Biochemist: The target is the reverse transcriptase RNase H-like domain-containing protein from Phytophthora fragariae.

Target sequence: MLPDTSRPFHVVSDASDFAIGCALMQFDAEGRERVVSYQSRQMKPAEKNYPVHDKELLAMRYALIKFRVYLLGEQTFAVYTDHASLRTAMKSPHLSQRMARWLSFFAEYNCVVHYKPGKN

Starting nanobody: QVQLQESGGGLVQAGGSLRLSCAASGGTISTYIMAWFRQAPGKAREFAAGINRDGSSTDYEDSVKGRFTISRDNAKNTMYLQMNSLKPEDTAVYYCAAARMVDNPEEHTIRFQLYWGKGTQVTVSS

Structure prediction before any mutation:
Amino acid sequence: MLPDTSRPFHVVSDASDFAIGCALMQFDAEGRERVVSYQSRQMKPAEKNYPVHDKELLAMRYALIKFRVYLLGEQTFAVYTDHASLRTAMKSPHLSQRMARWLSFFAEYNCVVHYKPGKN
Amino acid sequence: QVQLQESGGGLVQAGGSLRLSCAASGGTISTYIMAWFRQAPGKAREFAAGINRDGSSTDYEDSVKGRFTISRDNAKNTMYLQMNSLKPEDTAVYYCAAARMVDNPEEHTIRFQLYWGKGTQVTVSS
Repeated sequence: MLPDTSRPFHVVSDASDFAIGCALMQFDAEGRERVVSYQSRQMKPAEKNYPVHDKELLAMRYALIKFRVYLLGEQTFAVYTDHASLRTAMKSPHLSQRMARWLSFFAEYNCVVHYKPGKN
Repeated sequence: QVQLQESGGGLVQAGGSLRLSCAASGGTISTYIMAWFRQAPGKAREFAAGINRDGSSTDYEDSVKGRFTISRDNAKNTMYLQMNSLKPEDTAVYYCAAARMVDNPEEHTIRFQLYWGKGTQVTVSS
């Protein structure tokens, strides 16, 4: 796969009870969405017990680690997720402890998270 | 836009104490989680302590738990790190950070806002 570093990338991430996955994507010149790379792994035992929003953060972190060479920089990129669980977490008085620990990691990237409406 | 300034760093003997302050300007910290990170020479910046928006929940890296205490005073727009029983391995530049997630429900987007202080040097001599 020959990614075009002159064009923007975006990321699709997802988590289930048993696995996390992500894809690095670009739109071609005709506006068609192309997969540049796909990555997945099984949940570790400790991770299976995470709340849903922590699993979504885990999937996002996994994607940023795996696709770092394409995503690191000042250019904004989008991360797409099918769950609005992060919105629910934002309203919690006990905002995820993993977010507090992962601040420096997420801060290396200039991303905007897009979520699907209506699931929560 | 929030701007953060650390103070209270310095040279201290092992076993001693220091109190760091992080003063914010250009905005209130009341809607942000706050944290202290540290960076030892030749090492990556690492999390040390974190505190939620109203101060009711805190978290610590294992190596500092029981010795460091994070706190905040939203009325004074300031966060603190009380560091006791200091060890030479605590030597680092300490950075304060403020973070939040910002929802735009019309666009169905979330952005991360993150601000860093400039850092304050802590040196623990043996």

Structural biologist: All the structures and binding outcomes here are computational predictions, and none has been measured.

Biochemist: Numbering sequentially along each chain, the first mutant has Met101Tyr and His108Gln in the nanobody's CDR3. Met101 contacts target Met90, Leu95 and Met99; His108 lies against target Tyr115 and Pro117, sharing a backbone hydrogen bond with Tyr115. Does the pair improve predicted binding, or is it a liability?

Structural biologist: It's a liability. Gln108 keeps those contacts, while Tyr101 hydrogen-bonds to the target backbone at Met90 and Lys91 but leaves Leu95 and Met99. Lost hydrophobic packing may matter, though neither mutation is isolated.

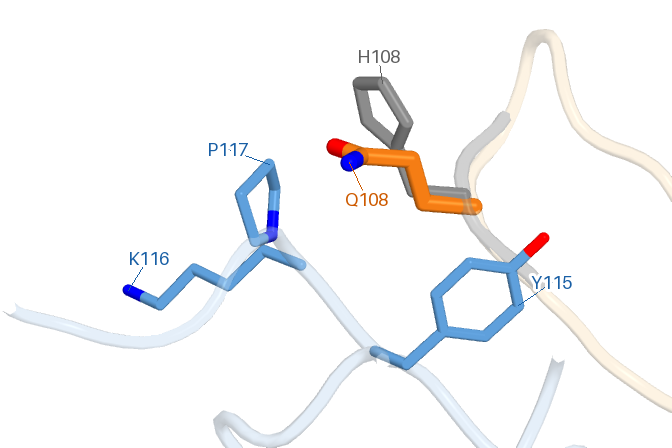
His108Gln near target Tyr115 and Pro117, with the old side chain gray, the new one orange and target residues blue. In every panel, a dashed line is a polar contact in that particular model; the discussion ignores those that don't recur across predictions.

Biochemist: In CDR3, Pro105 grazes target Arg87 and Tyr115, Glu107 grazes target His114, and Thr109 rests on target Val112 and His114. Would Pro105Ala, Glu107Thr and Thr109Val be a gain or a loss?

Structural biologist: A predicted loss. Ala105 only brushes Tyr115, Thr107 has no stable contact, and Val109 keeps only His114. Thinner contact along this target strand may be responsible.

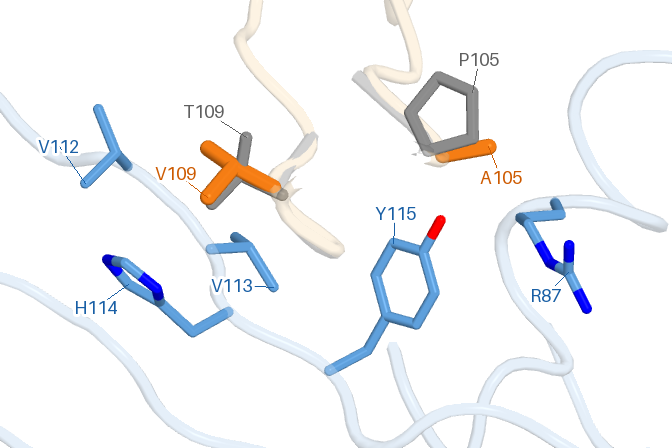
Thr109Val and Pro105Ala with target Arg87, Val112, His114 and Tyr115.

Biochemist: CDR3's Arg111 contacts target Val112, and its Leu114 contacts target Ala107. Is Arg111Trp with Leu114Val predicted to improve on the running best?

Structural biologist: No, a step backward. Both contacts persist and Trp111 adds target Thr76, but nanobody Phe37, Phe47 and Phe112 each lose a contact with the target helix around Leu103, suggesting a poorer fit there.

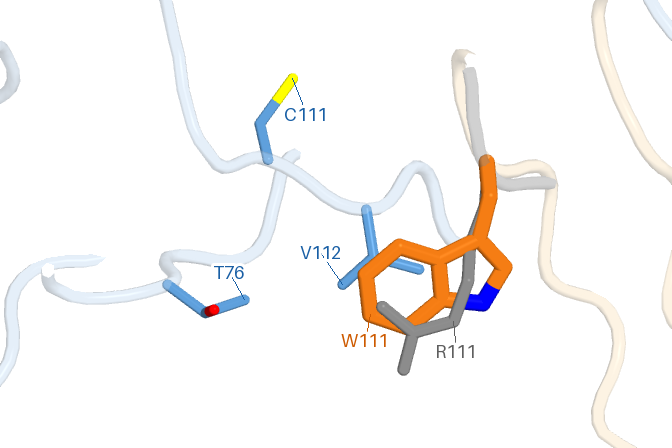
Arg111Trp with target Thr76, Cys111 and Val112.

Biochemist: Ser57 in CDR2 just reaches target Gln97. Does Ser57Thr improve predicted binding, or is it a liability?

Structural biologist: Neither; it's neutral, so the starting design stays. Thr57 only skims target His94 and Leu95, probably too lightly for an extra methyl to matter.

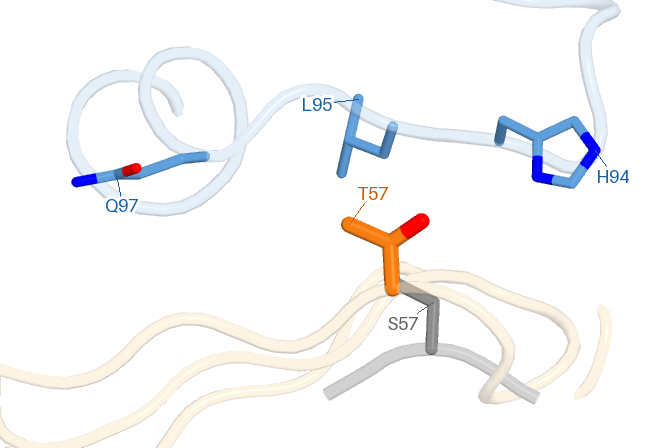
Ser57Thr with target His94, Leu95 and Gln97.

Biochemist: In CDR3, Ala99 contacts target Leu103, Asn104 brushes target Tyr115, and Leu114 contacts target Ala107. Would Ala99Phe, Asn104Asp and Leu114Phe be a gain or a loss?

Structural biologist: A predicted gain, and all three carry forward. Phe99 covers target Met99 and Leu103, and Phe114 covers target Leu103, Phe106 and Ala107; Asp104 remains peripheral. The rings plausibly bury more of this hydrophobic helix face, though no single mutation can take the credit.

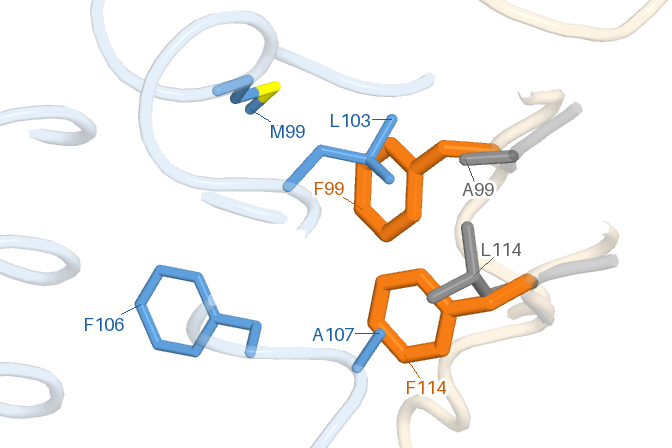
Leu114Phe and Ala99Phe with target Met99, Leu103, Phe106 and Ala107.

Biochemist: CDR2's Arg53 hydrogen-bonds to the target's Met90 backbone, and nanobody His108 still meets target Tyr115 and Pro117. Is Arg53Trp with His108Gly a predicted improvement?

Structural biologist: No, a step backward. Trp53 spreads over target Met90 through Pro93 without that hydrogen bond. Gly108 bonds to target His83 instead of Tyr115, so glycine's flexibility may loosen the strand pairing.

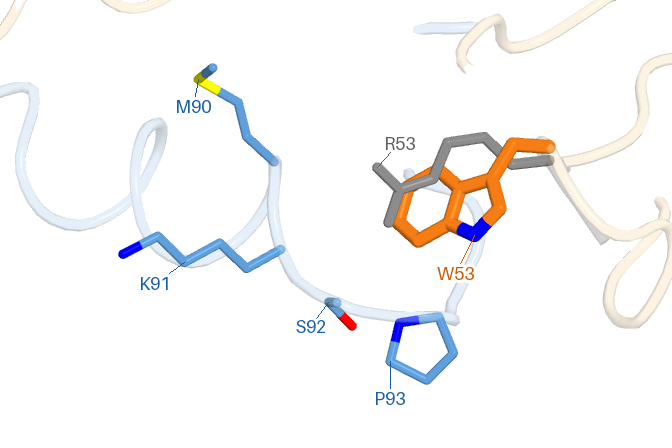
Arg53Trp with target Met90, Lys91, Ser92 and Pro93.

Biochemist: Nanobody Asp104 hardly contacts target Tyr115. Does Asp104Tyr help predicted binding, or hurt it?

Structural biologist: Neither; it's neutral, and Asp104 stays. Tyrosine makes equally little contact, suggesting this position has little to grip.

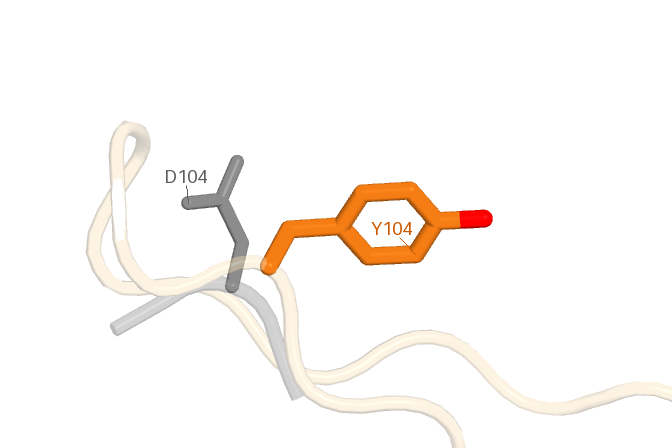
Asp104Tyr, with no target residue close enough to draw.

Biochemist: In the running best, CDR1's Ile33 only grazes target Met99. Would Ile33Ala be a gain or a loss?

Structural biologist: A predicted loss. Ala33 has no lasting target contact, and nanobody Trp116 loses target Leu103. Alanine probably leaves space unfilled beside the helix.

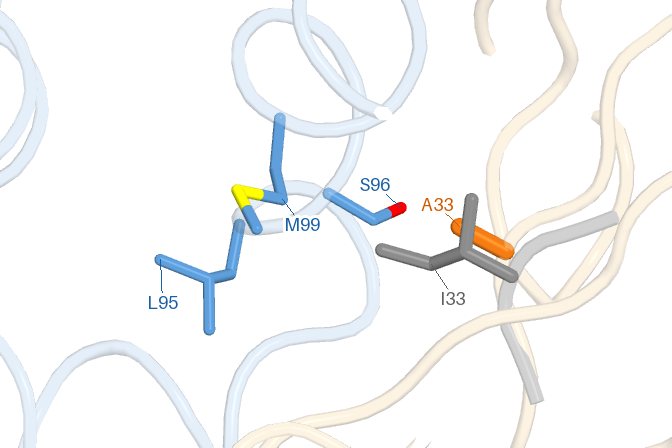
Ile33Ala with target Leu95, Ser96 and Met99.

Biochemist: In CDR3, Asp104 skims target Tyr115, Glu107 has no stable partner, and Phe114 covers target Leu103, Phe106 and Ala107. Are Asp104Asn, Glu107Arg and Phe114Leu predicted to improve on the running best?

Structural biologist: No, a step backward. Asn104 and Arg107 remain peripheral, while Leu114 no longer reaches Phe106. Losing the ring is a plausible cause, though it isn't isolated.

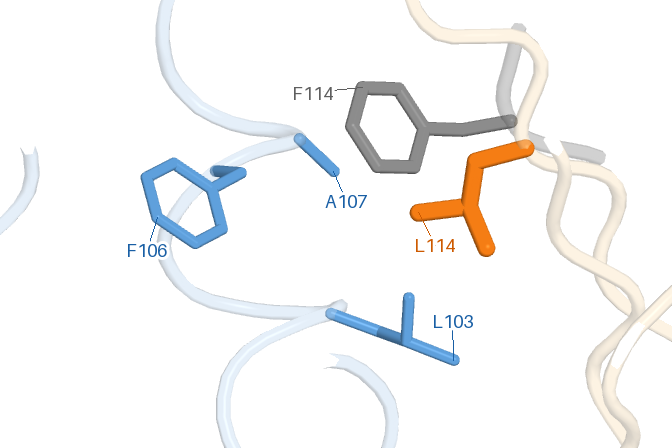
Phe114Leu with target Leu103, Phe106 and Ala107.

Biochemist: Back at nanobody Ile33, with its light touch on target Met99, does Ile33Leu improve predicted binding, or is it a liability?

Structural biologist: It improves predicted binding and joins the running best. Leu33 settles against target Leu95 and Ala100. The side chains are the same size, so leucine's different branching probably fits this nonpolar patch better.

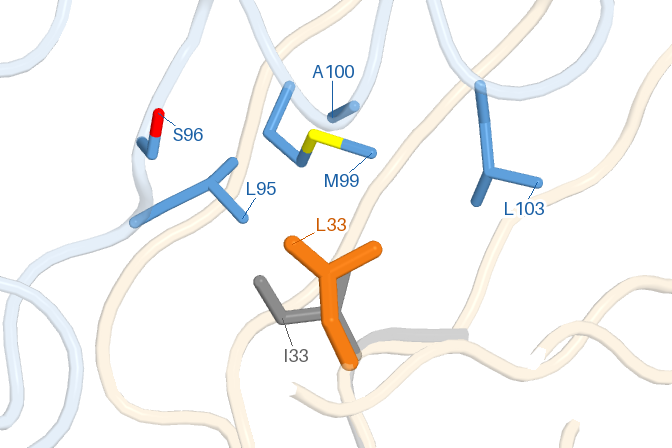
Ile33Leu with target Leu95, Met99, Ala100 and Leu103.

Biochemist: Nanobody His108 pairs backbones with target Tyr115 and lies against it and Pro117. Would His108Val be a gain or a loss?

Structural biologist: A large predicted loss. Val108 keeps the Tyr115 contacts but loses Pro117, and nanobody Asp103 loses its hydrogen bond to Tyr115. Histidine's flat ring may support the loop in a way that short, branched valine cannot.

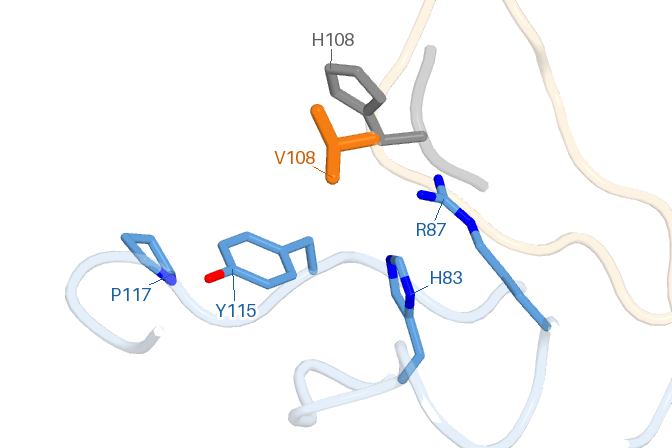
His108Val with target His83, Arg87, Tyr115 and Pro117.

Biochemist: Neither Thr31 in CDR1 nor Asp54 in CDR2 consistently touches the target. Is Thr31Asp with Asp54Leu a predicted improvement?

Structural biologist: Yes, an improvement, and both carry forward. Asp31 still has no partner, while Leu54 rests on target Pro93. That new nonpolar contact may explain it, but Asp31 could contribute too.

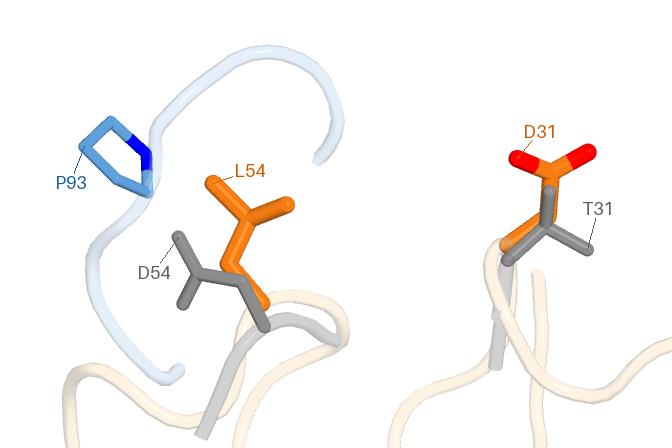
Asp54Leu and Thr31Asp with target Pro93.

Biochemist: Nanobody Arg53 now bonds to the target's Lys91 backbone, and Asp104 skims target Tyr115. CDR3's Ile110 contacts target Leu86 and Arg87 and pairs backbones with target Val113. Do Arg53Leu, Asp104Val and Ile110Ala improve predicted binding, or are they a liability?

Structural biologist: They're a major liability. Leu53 only grazes target Met90, Val104 has no stable contact, and Ala110 keeps just the backbone bond. Losing a hydrogen bond and hydrophobic packing together probably accounts for it.

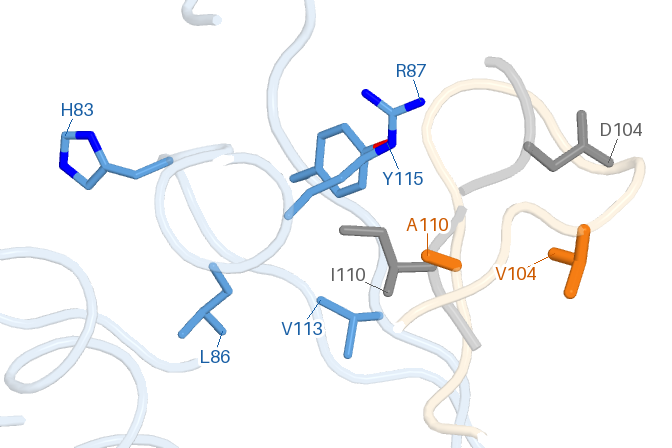
Ile110Ala and Asp104Val with target Leu86, Arg87, Val113 and Tyr115.

Biochemist: CDR2's Asp59 contacts target Gln97 and forms a salt bridge with target Arg101. Nanobody Pro105 brushes target Tyr115, and Ile110 sits as before. Would Asp59Asn, Pro105Met and Ile110His be a gain or a loss?

Structural biologist: A large predicted loss. The nanobody can't be placed reliably on the target, so there are no contacts to explain it.

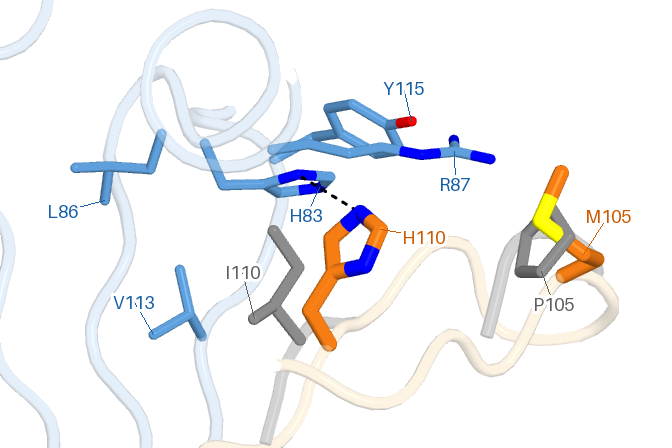
Ile110His and Pro105Met with target Leu86, Arg87, Val113 and Tyr115.

Biochemist: Nanobody Asp59 and Ile110 have those same partners, and CDR3's Ala97 touches target Leu103. Are Asp59Lys, Ala97Pro and Ile110Phe predicted to improve on the running best?

Structural biologist: No, a step backward. Phe110 adds packing against target Val113 and Tyr115, but Pro97 loses Leu103, and Lys59 lies against target Leu95 and Gln97 without the salt bridge. Reversing the charge that paired with Arg101 may contribute.

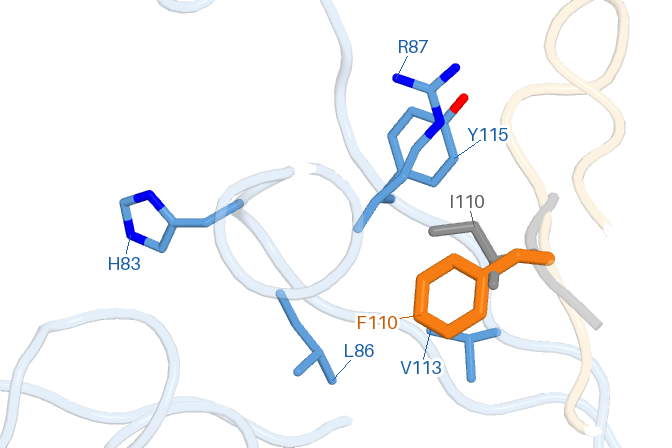
Ile110Phe with target Leu86, Arg87, Val113 and Tyr115.

Biochemist: CDR3's Asp103 forms a salt bridge with target Arg87, which nanobody Ile110 also touches. Does Asp103Glu with Ile110Arg improve predicted binding, or is it a liability?

Structural biologist: It's a major liability. Glu103 disengages, Arg110 puts a positive charge beside Arg87, and nanobody His108 loses its pairing with target Tyr115. Exchanging attraction for repulsion probably unsettles the loop.

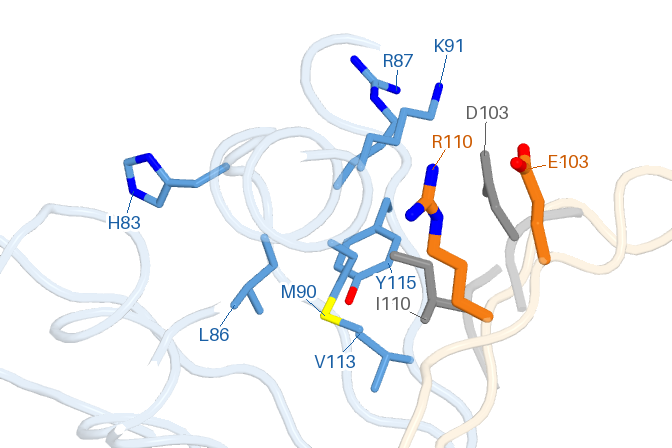
Ile110Arg and Asp103Glu with target Leu86, Arg87, Val113 and Tyr115.

Biochemist: Nanobody Leu33 meets target Leu95 and Ala100, while Phe114 now spans target Met99, Leu103, Phe106 and Ala107. Would Leu33Ile with Phe114Lys be a gain or a loss?

Structural biologist: A large predicted loss. Ile33 contacts Leu95 and Leu103, and Lys114 retains only Ala107, hydrogen-bonding to its backbone. This undoes an earlier gain, and lysine's charge probably suits the hydrophobic helix face poorly.

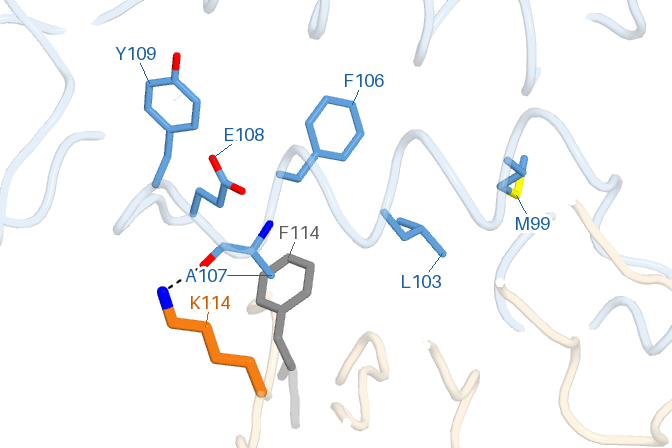
Phe114Lys with target Met99, Leu103, Phe106 and Ala107.

Biochemist: CDR2's Ile51 just reaches target Leu95, and nanobody Phe114 covers that same helix face. Is Ile51Asp with Phe114Tyr a predicted improvement?

Structural biologist: No, a big step backward. Asp51 has no stable target contact, Tyr114 loses target Met99, and nanobody Asn52 loses Leu95. Position 51 usually faces a nanobody's core, so a charge could disturb CDR2, though tyrosine's hydroxyl may also be costly.

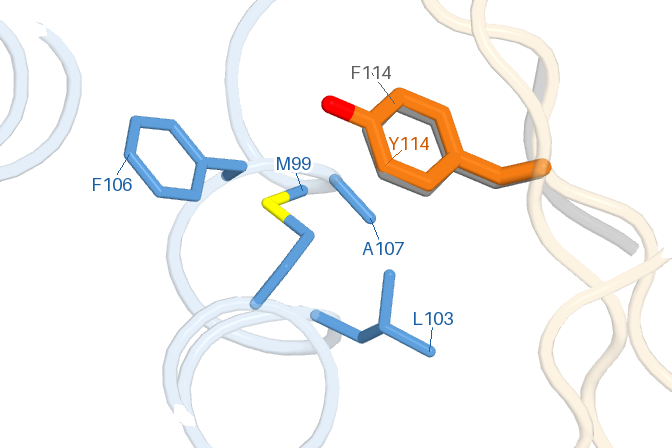
Phe114Tyr with target Met99, Leu103, Phe106 and Ala107.

Biochemist: Which design is best overall?

Structural biologist: The one carrying Thr31Asp, Ile33Leu, Asp54Leu, Ala99Phe, Asn104Asp and Leu114Phe. Its interface is confidently modelled, and its predicted binding is far better than the starting design's.

Final sequence: QVQLQESGGGLVQAGGSLRLSCAASGGTISDYLMAWFRQAPGKAREFAAGINRLGSSTDYEDSVKGRFTISRDNAKNTMYLQMNSLKPEDTAVYYCAAFRMVDDPEEHTIRFQFYWGKGTQVTVSS

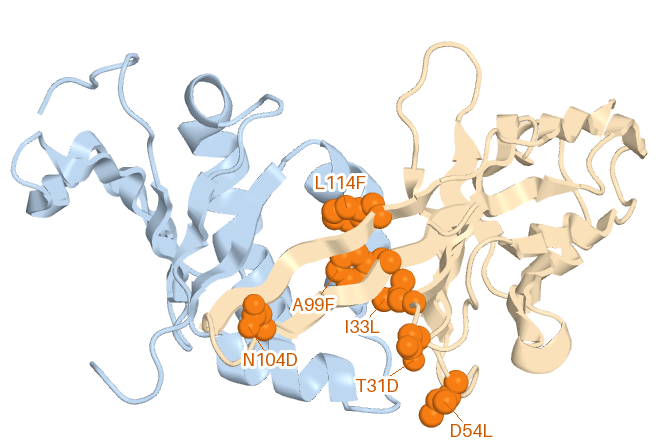
The final complex, with the target pale blue, the nanobody pale orange and side chains that differ from the start as orange spheres.

Biochemist: What does this target want from a binder?

Structural biologist: The predictions favor hydrophobic cover from target Leu95 to Ala107. The nanobody supplies leucine at 33 and phenylalanines at 99 and 114, supported by framework Phe37, Phe47 and Trp116. Its Leu54 may help by reaching target Pro93.

They also favor CDR3 backbone pairing with target Val113 and Tyr115, with histidine at nanobody position 108 and isoleucine at 110. Nanobody Asp59 and Asp103 provide acidic partners for target Arg101 and Arg87, respectively, and nanobody Arg53 hydrogen-bonds to the target backbone.

They disfavor alanine at nanobody position 33 and especially valine at 108. Mutants that shrink or charge 110 or 114, charge 51, or break the salt bridges also fare worse, although each carries several mutations. The single substitutions at peripheral positions 57 and 104 make little predicted difference.